Student: Our target is a bacterial endonuclease, a member of an enzyme class that cuts nucleic acid strands internally, though this sequence may be only one domain of it. The binder is a minibinder of 85 residues.
Target: MENNFQRVGAKSNTHVGNEFEEAAQLYFAETGINLQRNFIAPVGYVRKKPHRFDLGSDDPAILVECKSFTWTPSGIPSAKLRNMNEVMLLFSVCPQHYRRILFVLKHMRKDVSLASYYVRTQGHLIGPNIEVWEFDLDVKHGAQIL
Starting binder: QSLAELVTADGGYVPEGILELLRQQIAFVRRMLRINRRHLASMGEDDDEEERREVEREIRELEADLVRLEALLERWEREYREANQ

Co-folded model of the target and the binder:
């Protein structure tokens, strides 16, 4: 069993990301939704190309991108916000019949989670019918915040 | 076959919003660059060296992203024009 706050300095970002994707997959499975890792769907404007989403399924039609970002101690997390904005672009150029879910690790700075900060500050860049979920890894609980 | 027809036939892509969304994302990157450059300029020699390196890394990443996003916008604008000839 992993403990994020005790391991922040000891694990690579790749291991933390893989663990979070597995936690997300398990969470959805517990709700009756079986998602595949590394799910391929076409993306693009005029020319479509295959893209590998973190999790997905054709039945039910769902695409999930997982982000296990944590707050930095200082300043605006500009690169993390931009990274999540890239997901919103991706979700706007994939097939729109999919549910499109940004699944974000719950990480608090003072009274603000990183995911809630993203929705509040970047909401004008979030396309219609895109969901943002926040996952508390300590209690294994997901909540939709958009 | 027009771009709009191709996109809708493939499951309802929304082609009219996409270029503007990309332009707004580019504007966000430029705004973040301005903020981070101002932050870096306000830091003195006594500030935390790790924080300075973090801000410098943010700037480099945003600059690279800007180049990539501007190239993408040029490509998608070209694709749109070619599809509508």
């Amino acid at each position: 069993m992993e403990n994020n706050f005790q391991r922040v300095g000891a694990k690579s970002n790749t291991h933390v990301g893989n663990e979070f994707e597995e936690a997300a997959q398990l969470y959805f499975a517990e709700t009756g939704i079986n998602l595949q890792r590394n799910f391929i769907a076409p993306v693009g404007y005029v020319r479509k190309k295959p893209h590998r989403f973190d999790l997905g399924s054709d039945d039910p039609a769902i695409l999930v991108e997982c982000k296990s970002f944590t707050w930095t101690p200082s300043g605006i997390p500009s690169a993390k916000l931009r990274n999540m904005n890239e997901v919103m672009l991706l979700f706007s150029v994939c097939p729109q019949h999919y549910r499109r879910i940004l699944f974000v690790l719950k990480h608090m700075r003072k009274d603000v989670s990183l995911a809630s900060y993203y929705v509040r500050t970047q909401g004008h860049l979030i396309g219609p019918n895109i969901e943002v979920w926040e996952f508390d890894l300590d209690v294994k609980h997901g909540a939709q915040i958009l | 076959q027009s771009l709009a027809e191709l996109v809708t036939a493939d499951g309802g892509y929304v082609p009219e919003g996409i270029l503007e969304l990309l332009r707004q994302q580019i504007a966000f990157v430029r705004r973040m660059l301005r903020i981070n450059r101002r932050h870096l300029a306000s830091m003195g020699e006594d500030d935390d060296e790790e924080e300075r390196r973090e801000v410098e890394r943010e700037i480099r990443e945003l600059e690279a992203d800007l180049v990539r996003l501007e190239a993408l916008l040029e490509r998608w604008e070209r694709e749109y024009r070619e599809a509508n000839q």
Where on the target does the binder sit?

Tutor: On a surface built mostly from helices. The target's L81, R82, N85, E86, L89, S92 and V93 run through its middle, with Y117 to L125 alongside. Loops add Y45, V46 and R47 on one side and T72, P73 and S74 on another. So the site mixes greasy patches, charged residues and exposed backbone. The binder meets it mainly with its second and third helices. Remember that the structures are computed, and every verdict on binding is a forecast drawn from a modelled interface, not a measurement.

Student: The first variant carries L3N, Y13D, I18L and W76F. Is binding lost?

Tutor: Yes, binding is predicted to decline, so the starting design remains the incumbent. On the binder's third helix, W76 lies against the target's Y45, L89 and V93, while F76 keeps only Y45. I18, on helix 2, covers Y45, S92 and V93, and L18 loses S92. L3 and Y13 make only glancing contacts, with V46 and Q96, and their replacements make none that last. The binder also shifts on the surface. A likely factor is size: phenylalanine is smaller than tryptophan and covers less.

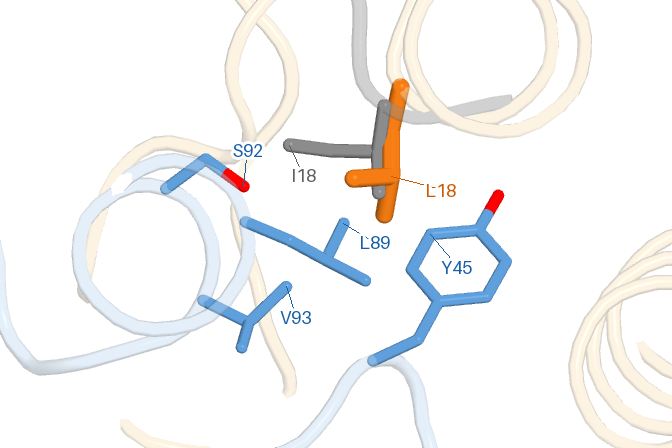
Close-up of I18L, with the old side chain in gray, the new one in orange and the target's Y45, L89, S92 and V93 in blue. Here and below, any dashes link polar atoms that lie close in one sampled model; the text follows the consensus of the predictions, so the two can differ.

Student: Next, L21E, L22V, Q24M and Y80F, made on the starting design. Keep or toss, binding-wise?

Tutor: Toss; binding is predicted to worsen by a wide margin. In the incumbent, L21 rests on the target's L89 and L125, L22 on L89, Q24 on L125, and Y80 on Y45. With the substitutions, the model can't settle on how the proteins fit, so there are no new contacts to trust. L21E probably hurts, since it puts a negative charge where the target offers greasy leucines, but the other changes came along with it.

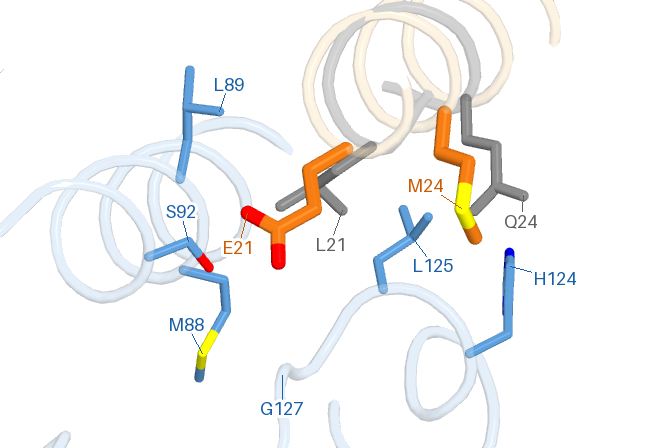
Close-up of L21E and Q24M, with the variant laid onto the earlier design's pose and the target's M88, L89, S92, H124, L125 and G127 drawn.

Student: Then P15L with E54M. Is the interaction with the target likely to be reinforced?

Tutor: No, it's likely undermined, and badly. Yet P15, in the loop before helix 2, only grazes the target's Y45, and E54, on helix 3, only grazes T72. The variant yields no dependable placement, and contacts this slight don't explain so large a predicted drop. The incumbent stands.

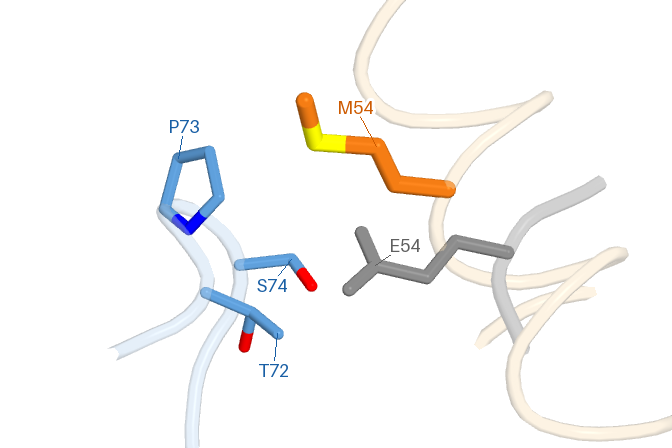
Close-up of E54M beside the target's T72, P73 and S74.

Student: Would a variant with P15T, L21I, M32H and D65R bind better or worse than the incumbent?

Tutor: Far worse, by prediction. D65, on helix 3, forms a salt bridge with the target's R82. M32 touches S78, and L21 covers L89 and L125. No trustworthy arrangement replaces these. The clearest suspect is D65R, which would set a positive charge against the positive R82, although the variant doesn't isolate it.

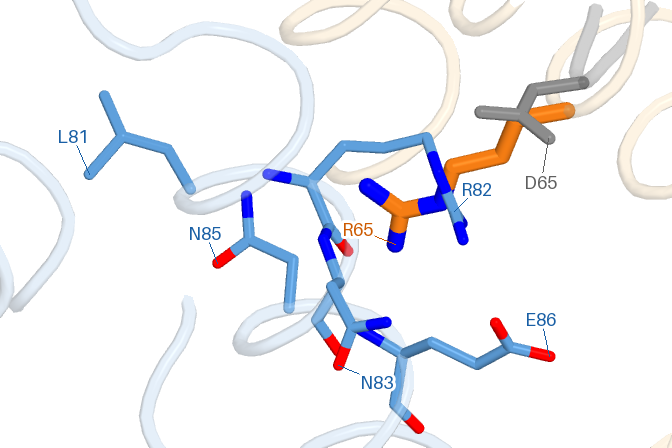
Close-up of D65R, with the variant laid onto the earlier design's pose and the target's L81, R82, N83, N85 and E86 drawn.

Student: Is binding lost with L21M and Q25D?

Tutor: Yes, heavily, according to the prediction. L21 again gives up its known place on the target's L89 and L125. Q25, one turn along helix 2, packs on N85 and its side chain hydrogen-bonds to N85's backbone. The modelled position of the variant is too uncertain to show what D25 does. Its negative charge may be unwelcome near the target's acidic E86. The starting design is still the incumbent.

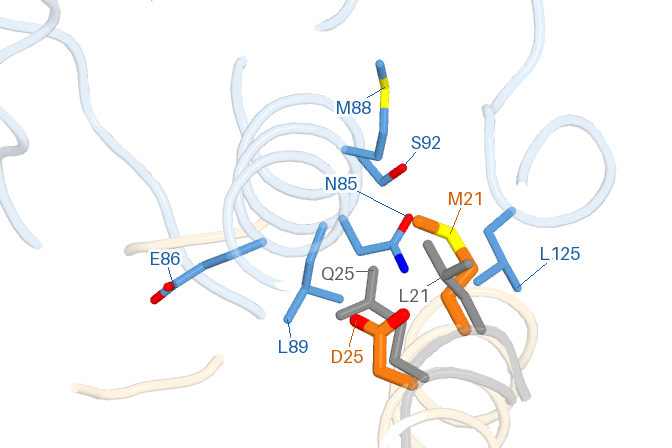
Close-up of L21M and Q25D, with the variant laid onto the earlier design's pose and the target's N85, E86, M88, L89, S92 and L125 drawn.

Student: I18P and E51V together: keep or toss?

Tutor: Keep; binding is predicted to improve, and this variant becomes the incumbent. P18 still covers the target's Y45, S92 and V93, as I18 did. V51 only brushes S74, where E51 had packed. The binder shifts, and other residues gain: P15 now rests on L125, E54 on P73, and E58 adds a hydrogen bond to the backbone of S78. Those gains plausibly outweigh the weaker touch at S74, but we can't say which substitution brings them.

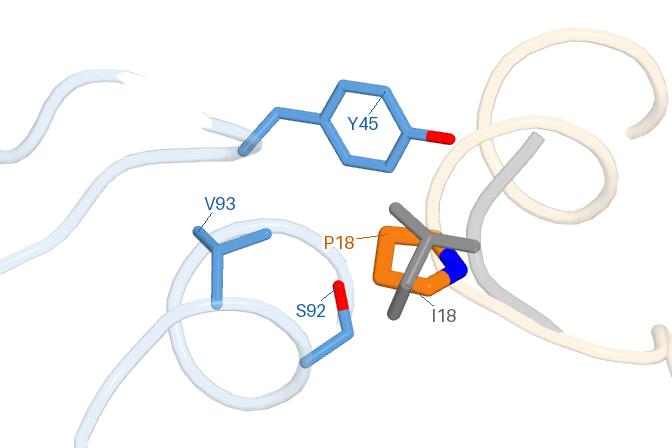
Close-up of I18P beside the target's Y45, S92 and V93.

Student: On that new incumbent, take Q24I, L62Q, D65F and A83Y. Is the interaction likely to be reinforced?

Tutor: No, it's likely undermined, by a large amount. The incumbent has Q24 on the target's L125, L62 on S78, A83 on V46, and D65 paired with R82. Afterward the model offers no reliable fit. F65 has no charge with which to answer R82, which may be part of the cost.

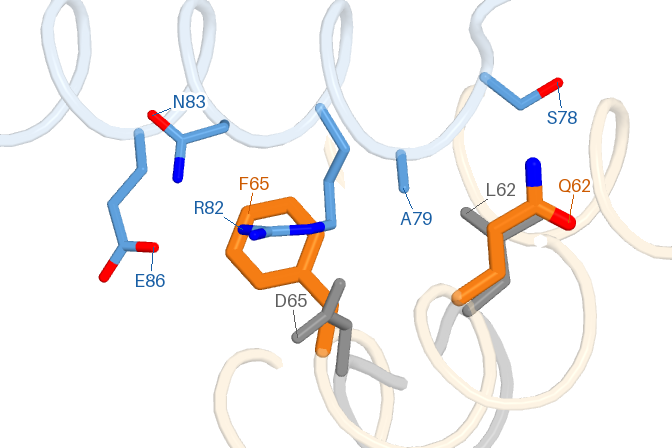
Close-up of L62Q and D65F, with the variant laid onto the earlier design's pose and the target's S78, A79, R82, N83 and E86 drawn.

Student: Would V29Q with E79L do better or worse than the incumbent?

Tutor: Much worse, the prediction says. V29 lies on the target's R82. E79, near the end of helix 3, packs on V46 and R47, and its side chain hydrogen-bonds to V46's backbone. What replaces those contacts is unclear, because the predicted complex is no longer well defined. Leucine removes a negative charge beside the positive R47, a plausible contributor.

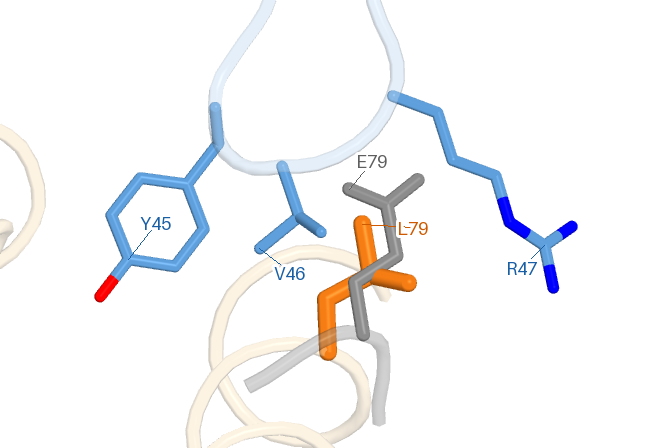
Close-up of E79L, with the variant laid onto the earlier design's pose and the target's Y45, V46 and R47 drawn.

Student: Is binding lost with L3F, E50R, R57E and Y80P?

Tutor: No, it's predicted to be preserved at about the same level, so the incumbent isn't replaced. L3 had rested on the target's I76, and F3 finds no lasting partner. E50's faint touch on P73 goes, and position 57 makes no steady contact either way. P80 keeps Y45 and adds V46, while E79 gains a hydrogen bond to R47's backbone and E54 loses T72. Small gains and losses seem to cancel.

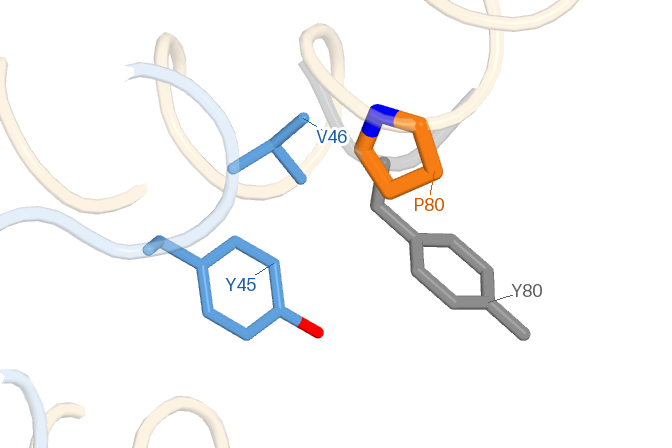
Close-up of Y80P beside the target's Y45 and V46.

Student: L19F and R68N: keep or toss?

Tutor: Toss; binding is predicted to worsen. F19 still sits on the target's Y45, just as L19 did. R68, on helix 3, has a salt bridge with E86 despite lying near the like-charged R82, and N68 makes no steady contact. E79 also loses its hydrogen bond to V46's backbone. Since asparagine is uncharged, the missing partner for E86 is a reasonable suspect.

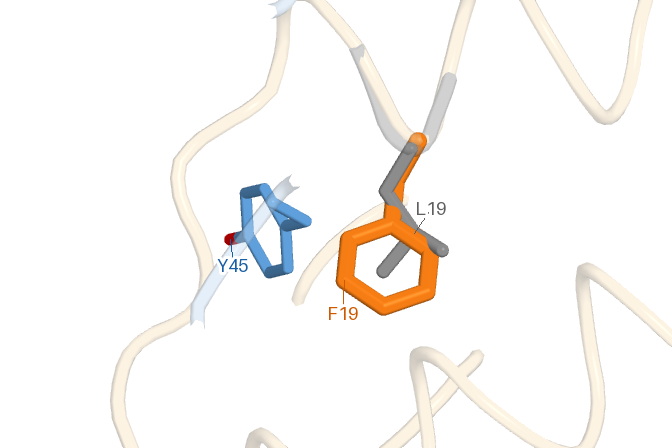
Close-up of L19F beside the target's Y45.

Student: With Q25Y, E54F, D65Y and Y80S, is the interaction likely to be reinforced?

Tutor: No, it's likely undermined, and severely. None of the new side chains holds a steady contact. That gives up Q25's hold on the target's N85, E54's on T72 and P73, D65's salt bridge with R82, and Y80's place on Y45. The binder moves, and P15 loses L125 while F28 and V29 lose R82. Bulky rings at 25, 54 and 65 may simply not fit the old arrangement. The incumbent stays.

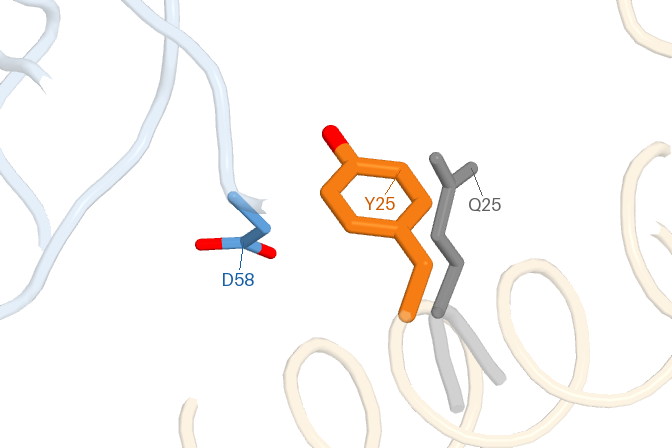
Close-up of Q25Y, with the old binder laid onto the new pose and the target's D58 drawn.

Student: Would R68Y with A83V be better or worse than the incumbent?

Tutor: Far worse, as modelled. R68 loses its salt bridge with the target's E86, and A83 its contact with V46; neither replacement makes a lasting one. The binder shifts too, so L19 comes off Y45, M32 leaves S78, and N36 loses its hydrogen bond to S78. Tyrosine can't supply the positive charge that E86 had been paired with, which probably matters here.

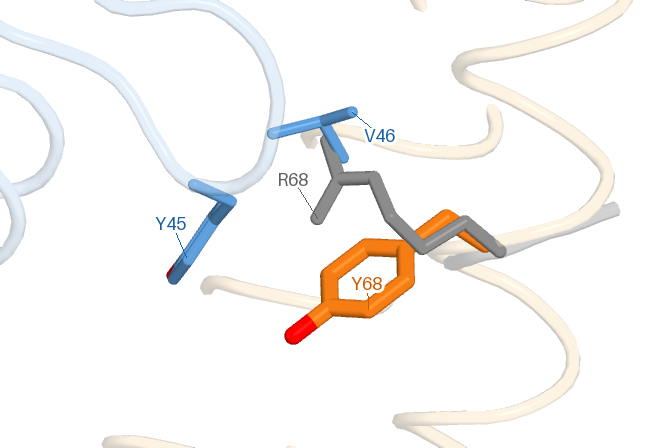
Close-up of R68Y, with the old binder laid onto the new pose and the target's Y45 and V46 drawn.

Student: Is binding lost with T8M, P18H, E54T and Y80I?

Tutor: Yes, a large decline is predicted. In the incumbent, T8 on helix 1 touches the target's T121, P18 covers Y45, S92 and V93, E54 packs on T72 and P73, and Y80 on Y45. The variant's own placement can't be relied on. Histidine is more polar than proline, so P18H may suit Y45 and V93 less well, but nothing separates it from the other changes.

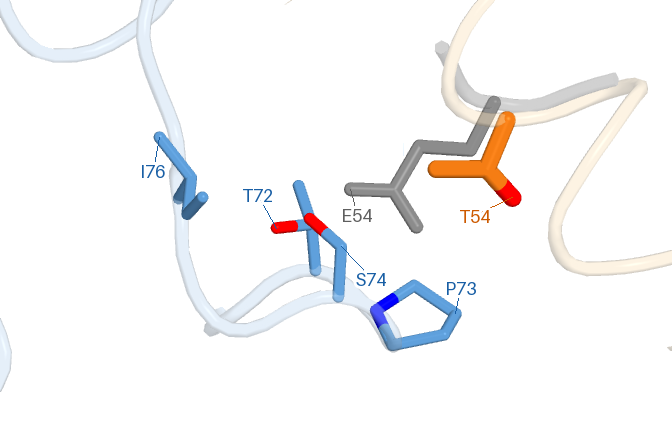
Close-up of E54T, with the variant laid onto the earlier design's pose and the target's T72, P73, S74 and I76 drawn.

Student: V29T and E58W: keep or toss?

Tutor: Toss; binding is predicted to be far weaker. V29 packs on the target's R82, and E58, on helix 3, hydrogen-bonds through its side chain to the backbone of S78 and A79. The model finds no convincing fit for the variant. Tryptophan is much larger than glutamate, and that bulk may be hard to place so close to the target's backbone.

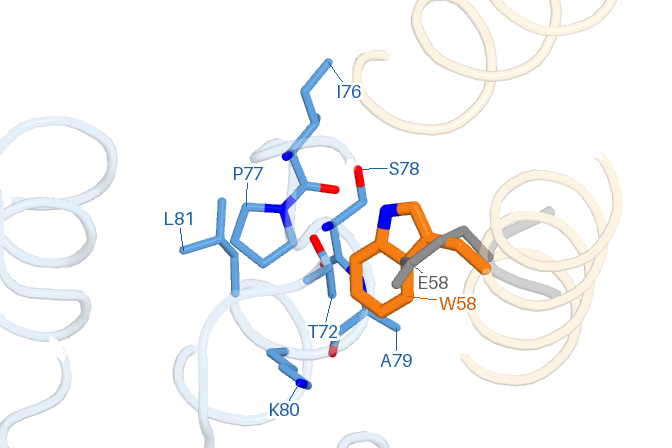
Close-up of E58W, with the variant laid onto the earlier design's pose and the target's T72, I76, P77, S78, A79, K80 and L81 drawn.

Student: Now P15Q, L21I, D65E and E79N. Is the interaction likely to be reinforced?

Tutor: No, it's likely undermined, again by a lot. At stake are P15 on the target's L125, L21 on L89 and L125, D65 with R82, and E79 with V46 and R47. How the variant would sit is unresolved. D65E keeps its negative charge, so lost charge at 65 can't be the explanation. Q15 does set a polar side chain against greasy L125, one possible factor. The incumbent is unchanged.

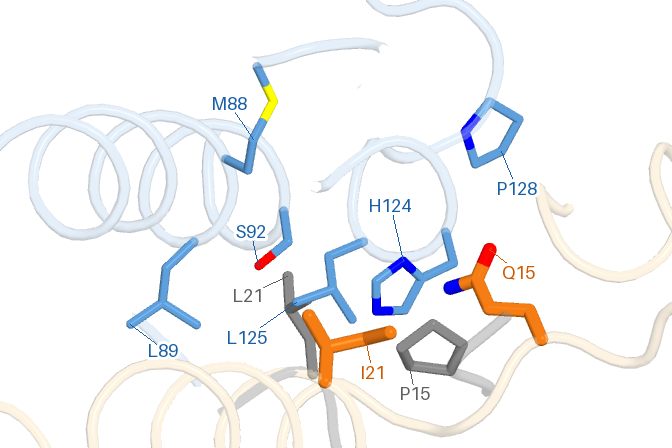
Close-up of L21I and P15Q, with the variant laid onto the earlier design's pose and the target's M88, L89, S92, H124, L125 and P128 drawn.

Student: Would Q25I, H39R, E54S and E58D together bind better or worse than the incumbent?

Tutor: Better, by prediction, so this variant takes over as the incumbent. I25 gives up the hydrogen bond to N85's backbone but packs on both N85 and L89. R39, where H39 had no steady contact, packs on the target's S74 and hydrogen-bonds to its backbone. S54 leaves T72, keeps P73, and also packs on S74 and hydrogen-bonds to its backbone. There are costs: D58 only grazes its surroundings where E58 had hydrogen bonds, and E79 loses its bond to V46's backbone. L62 gains A79. The new hold around S74 probably helps, though the substitutions can't be ranked.

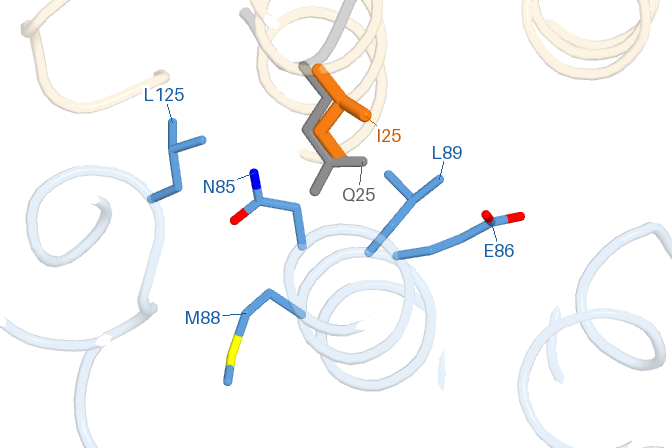
Close-up of Q25I beside the target's N85, E86, M88, L89 and L125.

Student: On this incumbent, is binding lost with V7L and L22I?

Tutor: No, it's predicted to hold at about the same level, and the incumbent stays. L7 loses V7's contact with the target's T121, while I22 stays on L89 as L22 did. L62 comes off A79, and R75 now lies near the like-charged K49. Those changes look mildly unfavorable, so the contacts don't explain why the prediction stays level.

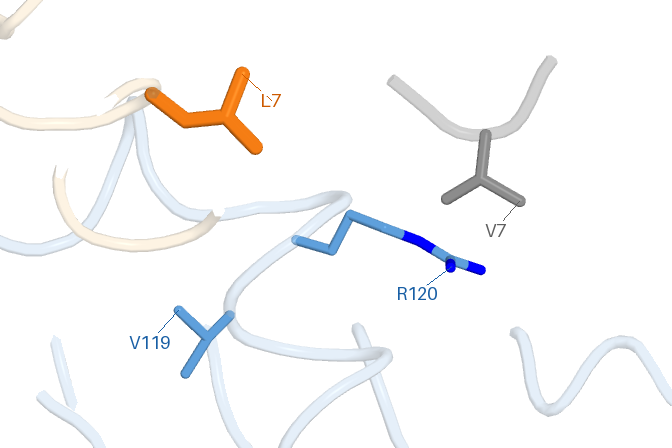
Close-up of V7L, with the old binder laid onto the new pose and the target's V119 and R120 drawn.

Student: So which design ends up on top?

Tutor: The one with I18P and E51V, then Q25I, H39R, E54S and E58D. It's predicted to bind far better than the starting design, though whether it really binds is unknown.
Final binder: QSLAELVTADGGYVPEGPLELLRQIIAFVRRMLRINRRRLASMGEDDDEEVRRSVERDIRELEADLVRLEALLERWEREYREANQ

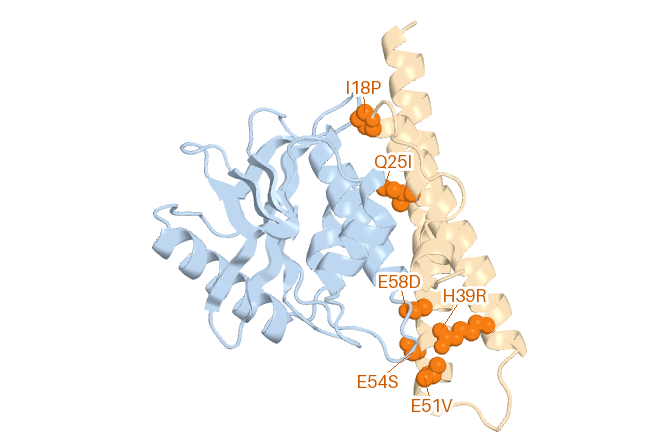
The whole final complex, with the target in pale blue, the binder in pale orange and the side chains that differ from the start as orange spheres.

Student: What does this target want from a binder, then?

Tutor: The predictions favor a greasy center. L21, L22 and I25 cover the target's L89, with L21 reaching L125 as well, while P18 and W76 cover Y45 and V93. Position 25 accepts isoleucine in a winning combination, whereas aspartate and tyrosine appear only in losing ones. At 21, glutamate, isoleucine and methionine all come with large predicted losses, so leucine is the safer choice.

Around that center, charges should match. The predictions favor an acid at 65 facing R82, specifically aspartate, since even glutamate sits in a losing set. They favor arginine at 68 facing E86, and glutamate at 79 beside V46 and R47.

Student: And near the target's P73 and S74?

Tutor: There, the favored side chains are compact or able to hydrogen-bond: S54 and R39. Methionine, phenylalanine and threonine at 54 all fall in losing variants, as does tryptophan at 58. V29 on R82 is also best left alone, since glutamine and threonine both come with large losses.

Student: How firmly should I hold those lessons?

Tutor: Loosely. Every variant changes several residues at once, so these are patterns across combinations, not proof about any single substitution. What the predictions advise avoiding is charge in the leucine patch, like charges facing R82, and bulk against the loop at P73 and S74.